Nanobody variants against a clostridial DUF5348 protein

The target is a DUF5348 domain-containing protein from Clostridia, and the sequence used may be one domain of it. Its site combines strands and loops, with nonpolar side chains lying among charged ones.

Target sequence: MREGRLGYNSSNRRYGILSSDLWIDTGLHCGECLQILMDGKWVQTRMEMDAARNWYLVGTPYRGDLEYIQARI

Starting nanobody: EVQLVESGGRLVRTGGSLRLSCAASGRLSSFSHVAWFRQAPGKEREVVAAISIRSGRTWHADFVKGRFTISRDNAKNTVYLQMNSLKPEDTAVYYCAAVDLGQDGTLKSYWGQGTQVTVSS

Structure prediction before any mutation:
């Protein structure tokens, strides 16, 4: 799996994954699955957008402000 | 270890109002986000509302928009859910959850035990 941190990509208004300042994914789409590092474990989640255009990670408290979360695809 | 304790859940009639509280044993400023979830019998847990502690930005699920409001009081280390115009379909156990984002990007989550909200017709 390719690992990095979530970063907001203003050019496409999506969250992608950065590793060492390089986009390893330039922007995840709605419905795309990813893993995040939570409580010492890689947890499967999904990137979604709500009707108010806020990105969120399904099953987590994260709504907007998703930068820096350690993630892999 | 930080603990979250929900309170305020009870039986109310359709159209009624209720305020839930989530008291944190530590400072709210140590969290990145706090959210309210709910789980009705036989259903998956779903996010109801969330607040970013850093920005103060709030989010509310479409099924509660205009009826529920998340808020916080940093001095009391407490997050609230004001629930108005309650419907029987709002019946669920409501959970408070928080996440702490480490500088290395790792997350630690904290969950309360839940508080029951029952809305009668």
């Amino acid at each position: 799996m390719r690992e990095g941190r979530l970063g907001y990509n203003s050019s496409n208004r999506r969250y992608g994954i950065l590793s060492s300042d390089l986009w390893i994914d330039t922007g995840l789409h709605c419905g795309e699955c990813l893993q995040i590092l939570m409580d010492g474990k890689w947890v499967q989640t999904r990137m979604e957008m709500d009707a108010a255009r806020n990105w969120y990670l399904v099953g987590t408290p994260y709504r907007g402000d998703l930068e820096y979360i350690q993630a892999r695809i | 270890e930080v603990q979250l304790v929900e309170s305020g859940g009870r039986l109310v009639r359709t159209g009624g109002s209720l305020r839930l509280s989530c008291a944190a044993s530590g400072r709210l400023s140590s969290f990145s986000h706090v959210a309210w979830f709910r789980q009705a019998p036989g259903k998956e847990r779903e996010v109801v509302a969330a607040i970013s502690i850093r920005s103060g930005r709030t989010w509310h699920a479409d099924f509660v928009k205009g009826r529920f409001t998340i808020s916080r009081d940093n001095a009391k280390n407490t997050v609230y859910l004001q629930m108005n115009s309650l419907k029987p379909e709002d019946t669920a156990v409501y959970y408070c959850a928080a996440v702490d984002l480490g500088q290395d990007g790792t997350l630690k989550s904290y969950w309360g035990q839940g508080t029951q909200v029952t809305v009668s017709s």

On the target, the strands supply Arg5, Leu37, Met38 and Tyr68 to Gln70, while the loops supply Asp39 and Gly59 to Asp65. The nanobody meets them mainly through its binding loops, CDR1, CDR2 and CDR3. All structures here are predictions, and every outcome is computed from them rather than measured.

Each variant is made from the current lead, initially the starting nanobody, and compared with it. Substitutions are always in the binder.

1. What do G105V and S109K do together? In CDR3, Gly105 forms a backbone-to-backbone hydrogen bond with target Gln70, and Ser109 bonds to target Asp39 through both backbone and side chain. Result: The pair is predicted to be harmful, and the variant cannot be placed reliably. Valine may crowd the backbone pairing, or lysine may fail to replace serine's short hydroxyl despite its complementary charge.

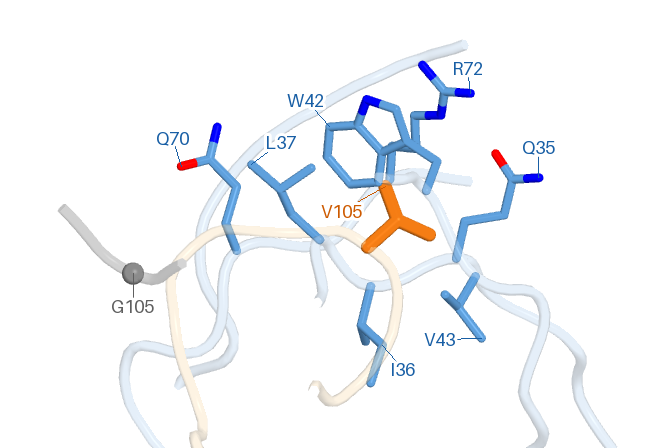
G105V laid onto the lead's pose, with the old residue gray, the new one orange and target residues, including Leu37, Trp42 and Gln70, blue. In every panel, a dashed line is a polar contact in that particular model; the text goes by what most predictions agree on, which may be fewer bonds.

2. How does the binder fare with W59M and L107I? Trp59 in CDR2 hydrogen-bonds to target Asp50 and rests against it and Arg63. Leu107 in CDR3 pairs its backbone with target Leu37 and Asp39 and touches Met38, Tyr62 and Ile69. Result: This variant is more likely to bind, by the model, and becomes the current lead. Met59 keeps only the contact with target Arg63, while Ile107 keeps all but the one with target Ile69. Isoleucine favors an extended backbone and may suit the strand-like pairing, but neither substitution is tested alone.

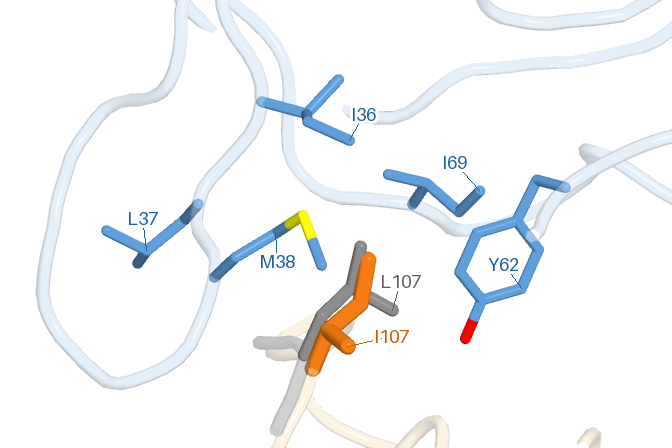
L107I among target Leu37, Met38, Tyr62 and Ile69.

3. What follows from I107T with S109D? In CDR3, Ile107 pairs with the target backbone and lies against target Met38 and Tyr62, while Ser109 bonds to target Asp39. Result: The model makes binding far less likely and gives no dependable arrangement. Threonine offers less nonpolar surface, and aspartate brings a negative charge toward target Asp39, so either could be responsible.

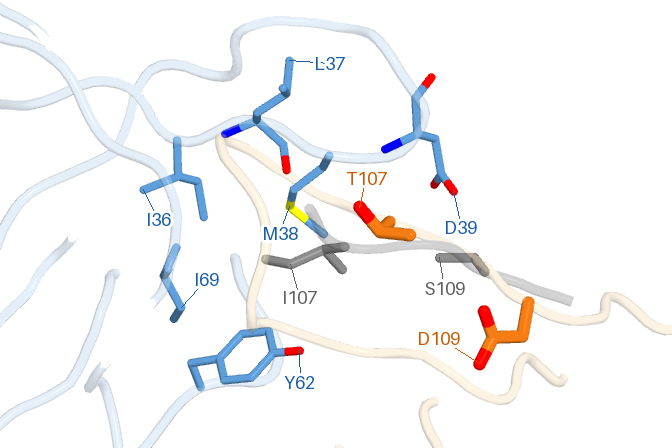
I107T and S109D laid onto the lead's pose, near target Met38, Asp39 and Tyr62.

4. What about I107Y alone? This puts an aromatic ring where the binder's Ile107 meets target Met38 and Tyr62. Result: The substitution is predicted to be very harmful, leaving the complex uncertain. A space that accepts leucine or isoleucine is probably too tight for tyrosine, and crowding could pull apart the adjoining backbone bonds.

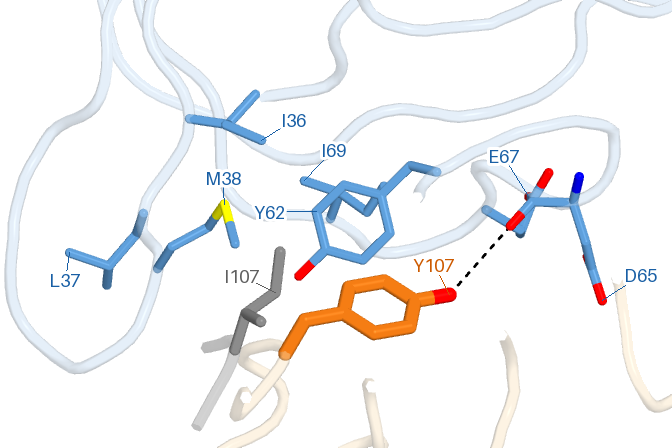
I107Y with target Met38, Tyr62, Glu67 and Ile69.

5. How do M59N and G105E affect the design? Met59 in CDR2 leans on target Arg63, and Gly105 in CDR3 pairs with the backbone of target Gln70. Result: By the model, the variant is much less likely to bind, and its position is unresolved. Glutamate may be hard to fit where the backbones meet, and the shorter, polar asparagine may cover target Arg63 poorly. Their effects cannot be separated.

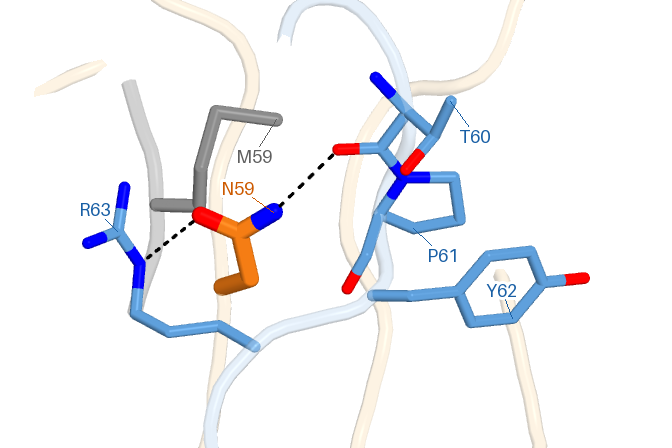
M59N beside target Thr60, Pro61, Tyr62 and Arg63.

6. What does S109D do by itself? The binder's Ser109 hydrogen-bonds to target Asp39 through its backbone and its hydroxyl. Result: It is predicted to be strongly harmful, with no trustworthy placement. The likely cause is that a hydrogen-bond donor gives way to a carboxylate that repels target Asp39. This could account for variant 3, so the effect of I107T remains unknown.

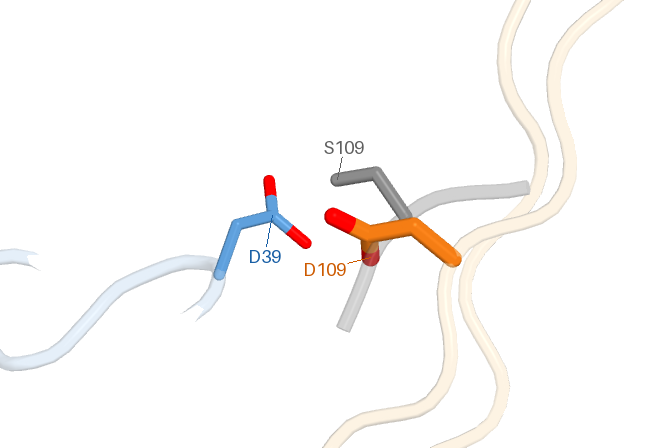
S109D laid onto the lead's pose beside target Asp39.

7. What is the effect of V99A? Val99, early in CDR3, sits against the ring of target Tyr62. Result: Binding becomes less likely, by the model, and no reliable contacts can be read. Alanine keeps the nonpolar character but is probably too short to fill the space beside the ring.

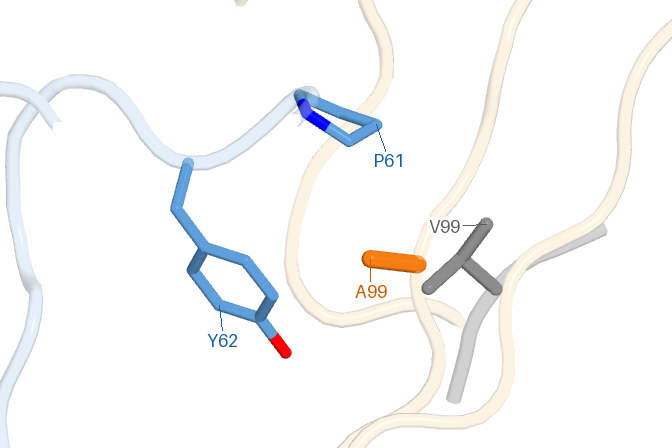
V99A next to target Pro61 and Tyr62.

8. What happens with H33T and S109M? His33 in CDR1 touches target Pro61 and Tyr62 and hydrogen-bonds to the proline's backbone. Ser109 in CDR3 bonds to target Asp39. Result: Together they are predicted to be harmful, and the model settles on no clear complex. Threonine may cover the target loop less well than a ring, and methionine has no hydroxyl to offer, so the loss could come from either.

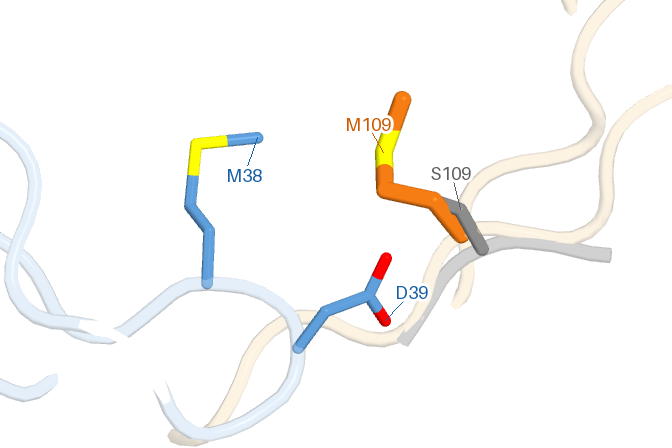
S109M near target Met38 and Asp39.

9. What comes of T106S? Thr106 touches target Leu37 and lies between the CDR3 residues that pair with the target backbone. Result: This substitution is predicted to be very helpful and is carried into the current lead. Ser106 still touches target Leu37, and binder Leu101 gains contact with target Tyr68. Binder His33 loses its bond to target Pro61, and binder Arg57 leaves target Arg63. Removing a methyl group may let CDR3 settle more comfortably, though the contacts do not explain so large a gain.

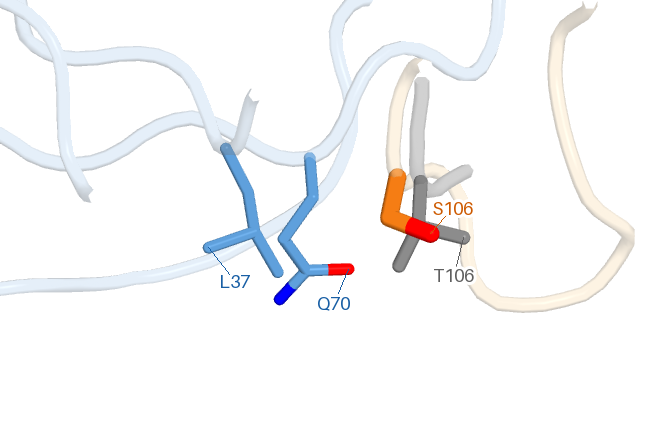
T106S with target Leu37 and Gln70.

10. How does Q103A compare? Gln103 in CDR3 hydrogen-bonds through its backbone to target Arg5. Result: The change is predicted to be harmless but brings no clear gain, so the current lead stays. Ala103 makes the same bond, which suggests that the glutamine side chain contributes little.

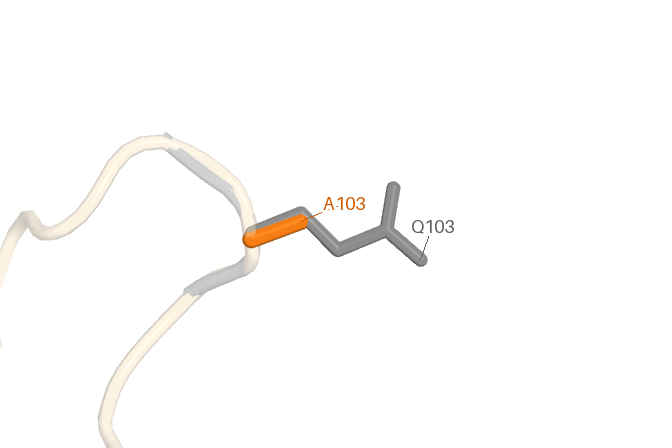
Q103A, with no target residue near enough to be drawn.

11. What do L101Y and G105I do in combination? In CDR3, Leu101 rests against target Tyr68 and Ile69, and Gly105 bonds to the backbone of target Gln70. Result: The variant is far less likely to bind, by the model, and lacks a convincing placement. Branched isoleucine may obstruct the backbone pairing, as valine may in variant 1, but the larger tyrosine could also fit poorly.

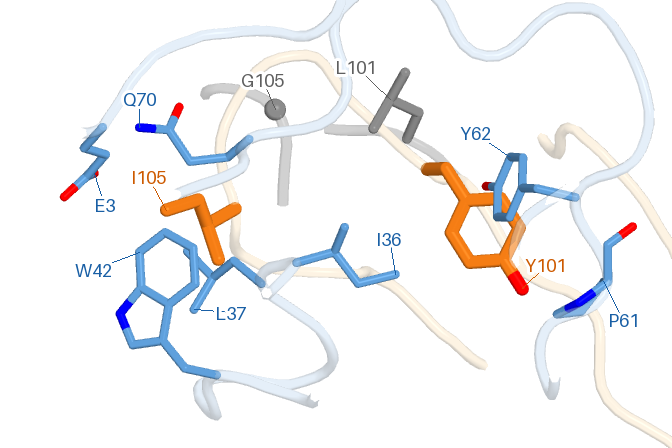
L101Y and G105I laid onto the lead's pose, with target Leu37, Trp42, Tyr62 and Gln70.

12. Where do G105R and S109G leave the design? The binder's Gly105 and Ser109 hold one stretch of CDR3 to target Gln70 and Asp39, respectively. Result: The combination is predicted to be severely harmful, and its contacts cannot be assigned with confidence. Added bulk at one end and a missing hydroxyl at the other may loosen the whole stretch.

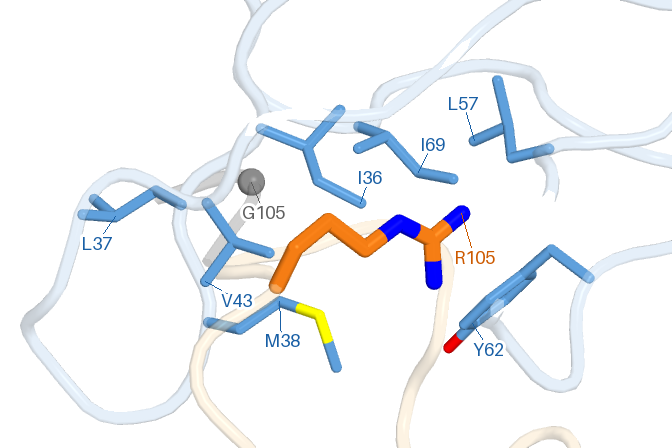
G105R laid onto the lead's pose, with target Ile36, Leu37, Met38 and Ile69.

13. What changes with A35G and M59W? Ala35 in CDR1 touches target Pro61, and Met59 in CDR2 touches target Arg63. Result: Binding is about as likely as before, by the model, and the variant is not kept. Gly35 only grazes target Pro61, while Trp59 reaches target Asp50 as well as Arg63. Framework Phe37 gains contact with target Gly59 and Thr60. Gains and losses may cancel, or both substitutions may matter little.

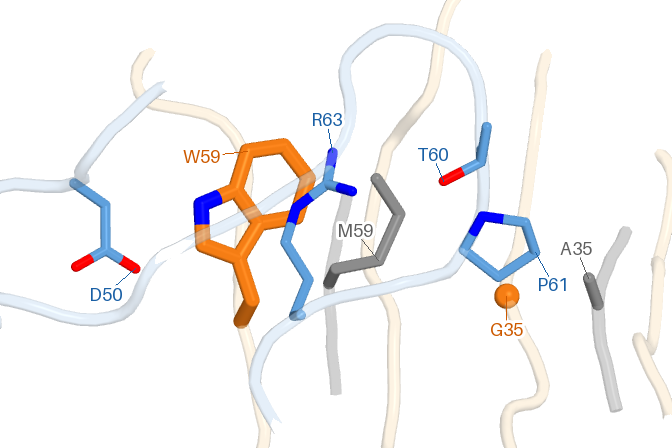
M59W and A35G with target Asp50, Thr60, Pro61 and Arg63.

14. What does G105R do alone? It adds a long, positive side chain where binder Gly105 pairs with target Gln70. Result: Arginine is predicted to be harmful here. Arg105 keeps the backbone bond and touches target Arg5, Tyr68 and Gln70, but binder Gln103 loses its bond to target Arg5. Repulsion between the neighboring arginines probably outweighs the added contact. The steeper drop in variant 12 suggests that S109G adds harm there.

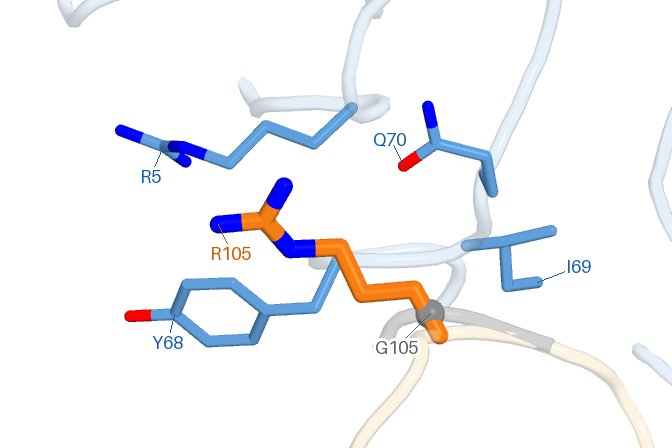
G105R among target Arg5, Tyr68, Ile69 and Gln70.

15. How does the design respond to S32A and H33F? In CDR1, Ser32 hydrogen-bonds to target Tyr62, and His33 lies against target Pro61 and Tyr62. Result: The pair is predicted to be harmless, with no clear benefit, and the current lead is unchanged. Ala32 hardly reaches the tyrosine, while Phe33 keeps histidine's contacts. Either ring seems to serve, and the serine's bond may be dispensable unless phenylalanine offsets its loss.

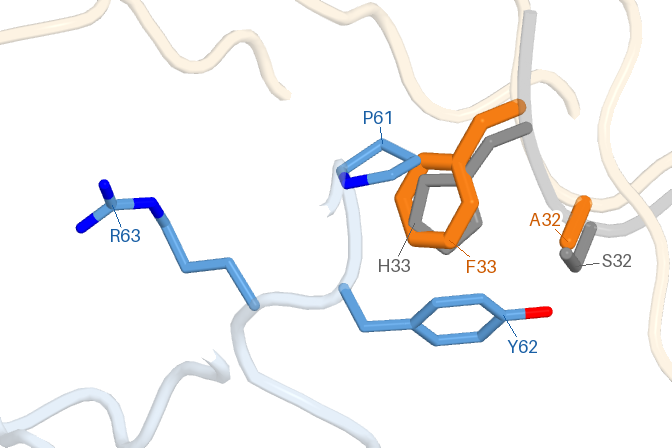
H33F and S32A beside target Pro61, Tyr62 and Arg63.

16. What happens when M59W accompanies Q103F? Met59 in CDR2 contacts target Arg63, and the backbone of Gln103 in CDR3 bonds to target Arg5. Result: The model finds this variant more likely to bind, and it becomes the current lead. Trp59 lies against target Pro61 and Arg63 and hydrogen-bonds to the proline's backbone, while Phe103 simply keeps the bond to target Arg5. Tryptophan's broad ring and NH donor may suit this loop. However, M59W with A35G gives no gain in variant 13, and Q103F is never isolated, so the credit belongs to the pair.

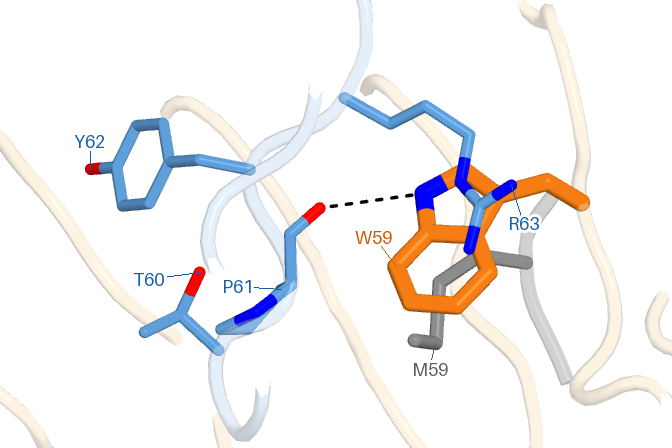
M59W with target Thr60, Pro61, Tyr62 and Arg63.

17. What is the effect of S106L with I107H? In CDR3, Ser106 touches target Leu37, while Ile107 pairs with the target backbone and nestles among target Met38, Tyr62 and Ile69. Result: Binding is much less likely, by the model, and no well-defined complex emerges. Polar histidine may be ill-suited to this nonpolar patch, and leucine may be too large where serine outperforms threonine.

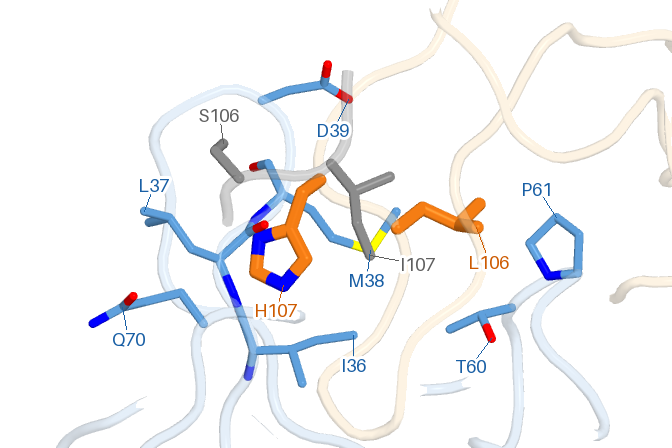
I107H and S106L laid onto the lead's pose, near target Leu37, Met38 and Asp39.

The best design overall is variant 16, which the model finds far more likely to bind than the starting nanobody, with a confidently predicted interface. It carries Q103F, T106S and L107I, and position 59 is back to its original tryptophan.

Final sequence: EVQLVESGGRLVRTGGSLRLSCAASGRLSSFSHVAWFRQAPGKEREVVAAISIRSGRTWHADFVKGRFTISRDNAKNTVYLQMNSLKPEDTAVYYCAAVDLGFDGSIKSYWGQGTQVTVSS

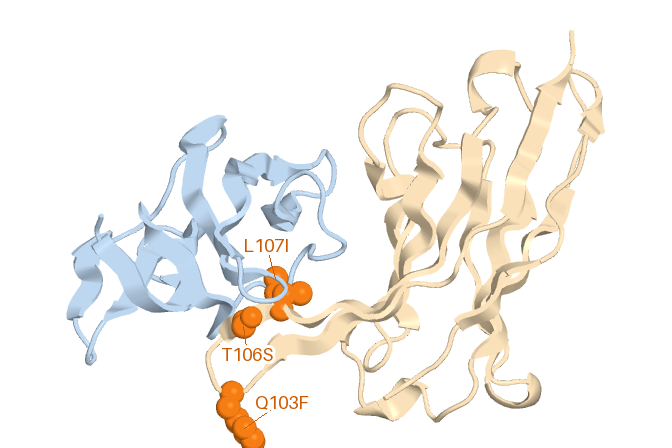
The whole final complex, with the target pale blue, the binder pale orange and the side chains that differ from the start as orange spheres.

The predictions favor a binder whose CDR3 runs closely along the target, with positions 105 and 107 bonding to the backbone of target Gln70, Leu37 and Asp39. That stretch does best with glycine at 105, a small serine at 106, an aliphatic residue such as isoleucine at 107, and serine at 109 to hydrogen-bond with target Asp39. Binder Val99 and Leu101 add nonpolar contact with target Tyr62, Tyr68 and Ile69. Position 103 meets target Arg5 through its backbone and accepts varied side chains.

Around target Pro61 to Arg63, the favored binder has a ring at 33, either histidine or phenylalanine, and a large side chain at 59, with tryptophan in the best design. Binder Arg54 forms a salt bridge with target Asp65, though no variant tests it.

The predictions argue most directly against aspartate at binder position 109, tyrosine at 107, arginine at 105 and alanine at 99. Every other replacement tried for Gly105 or Ser109, and each polar residue tried at 107 alongside another change, also belongs to a less favored variant, although paired substitutions leave the cause uncertain.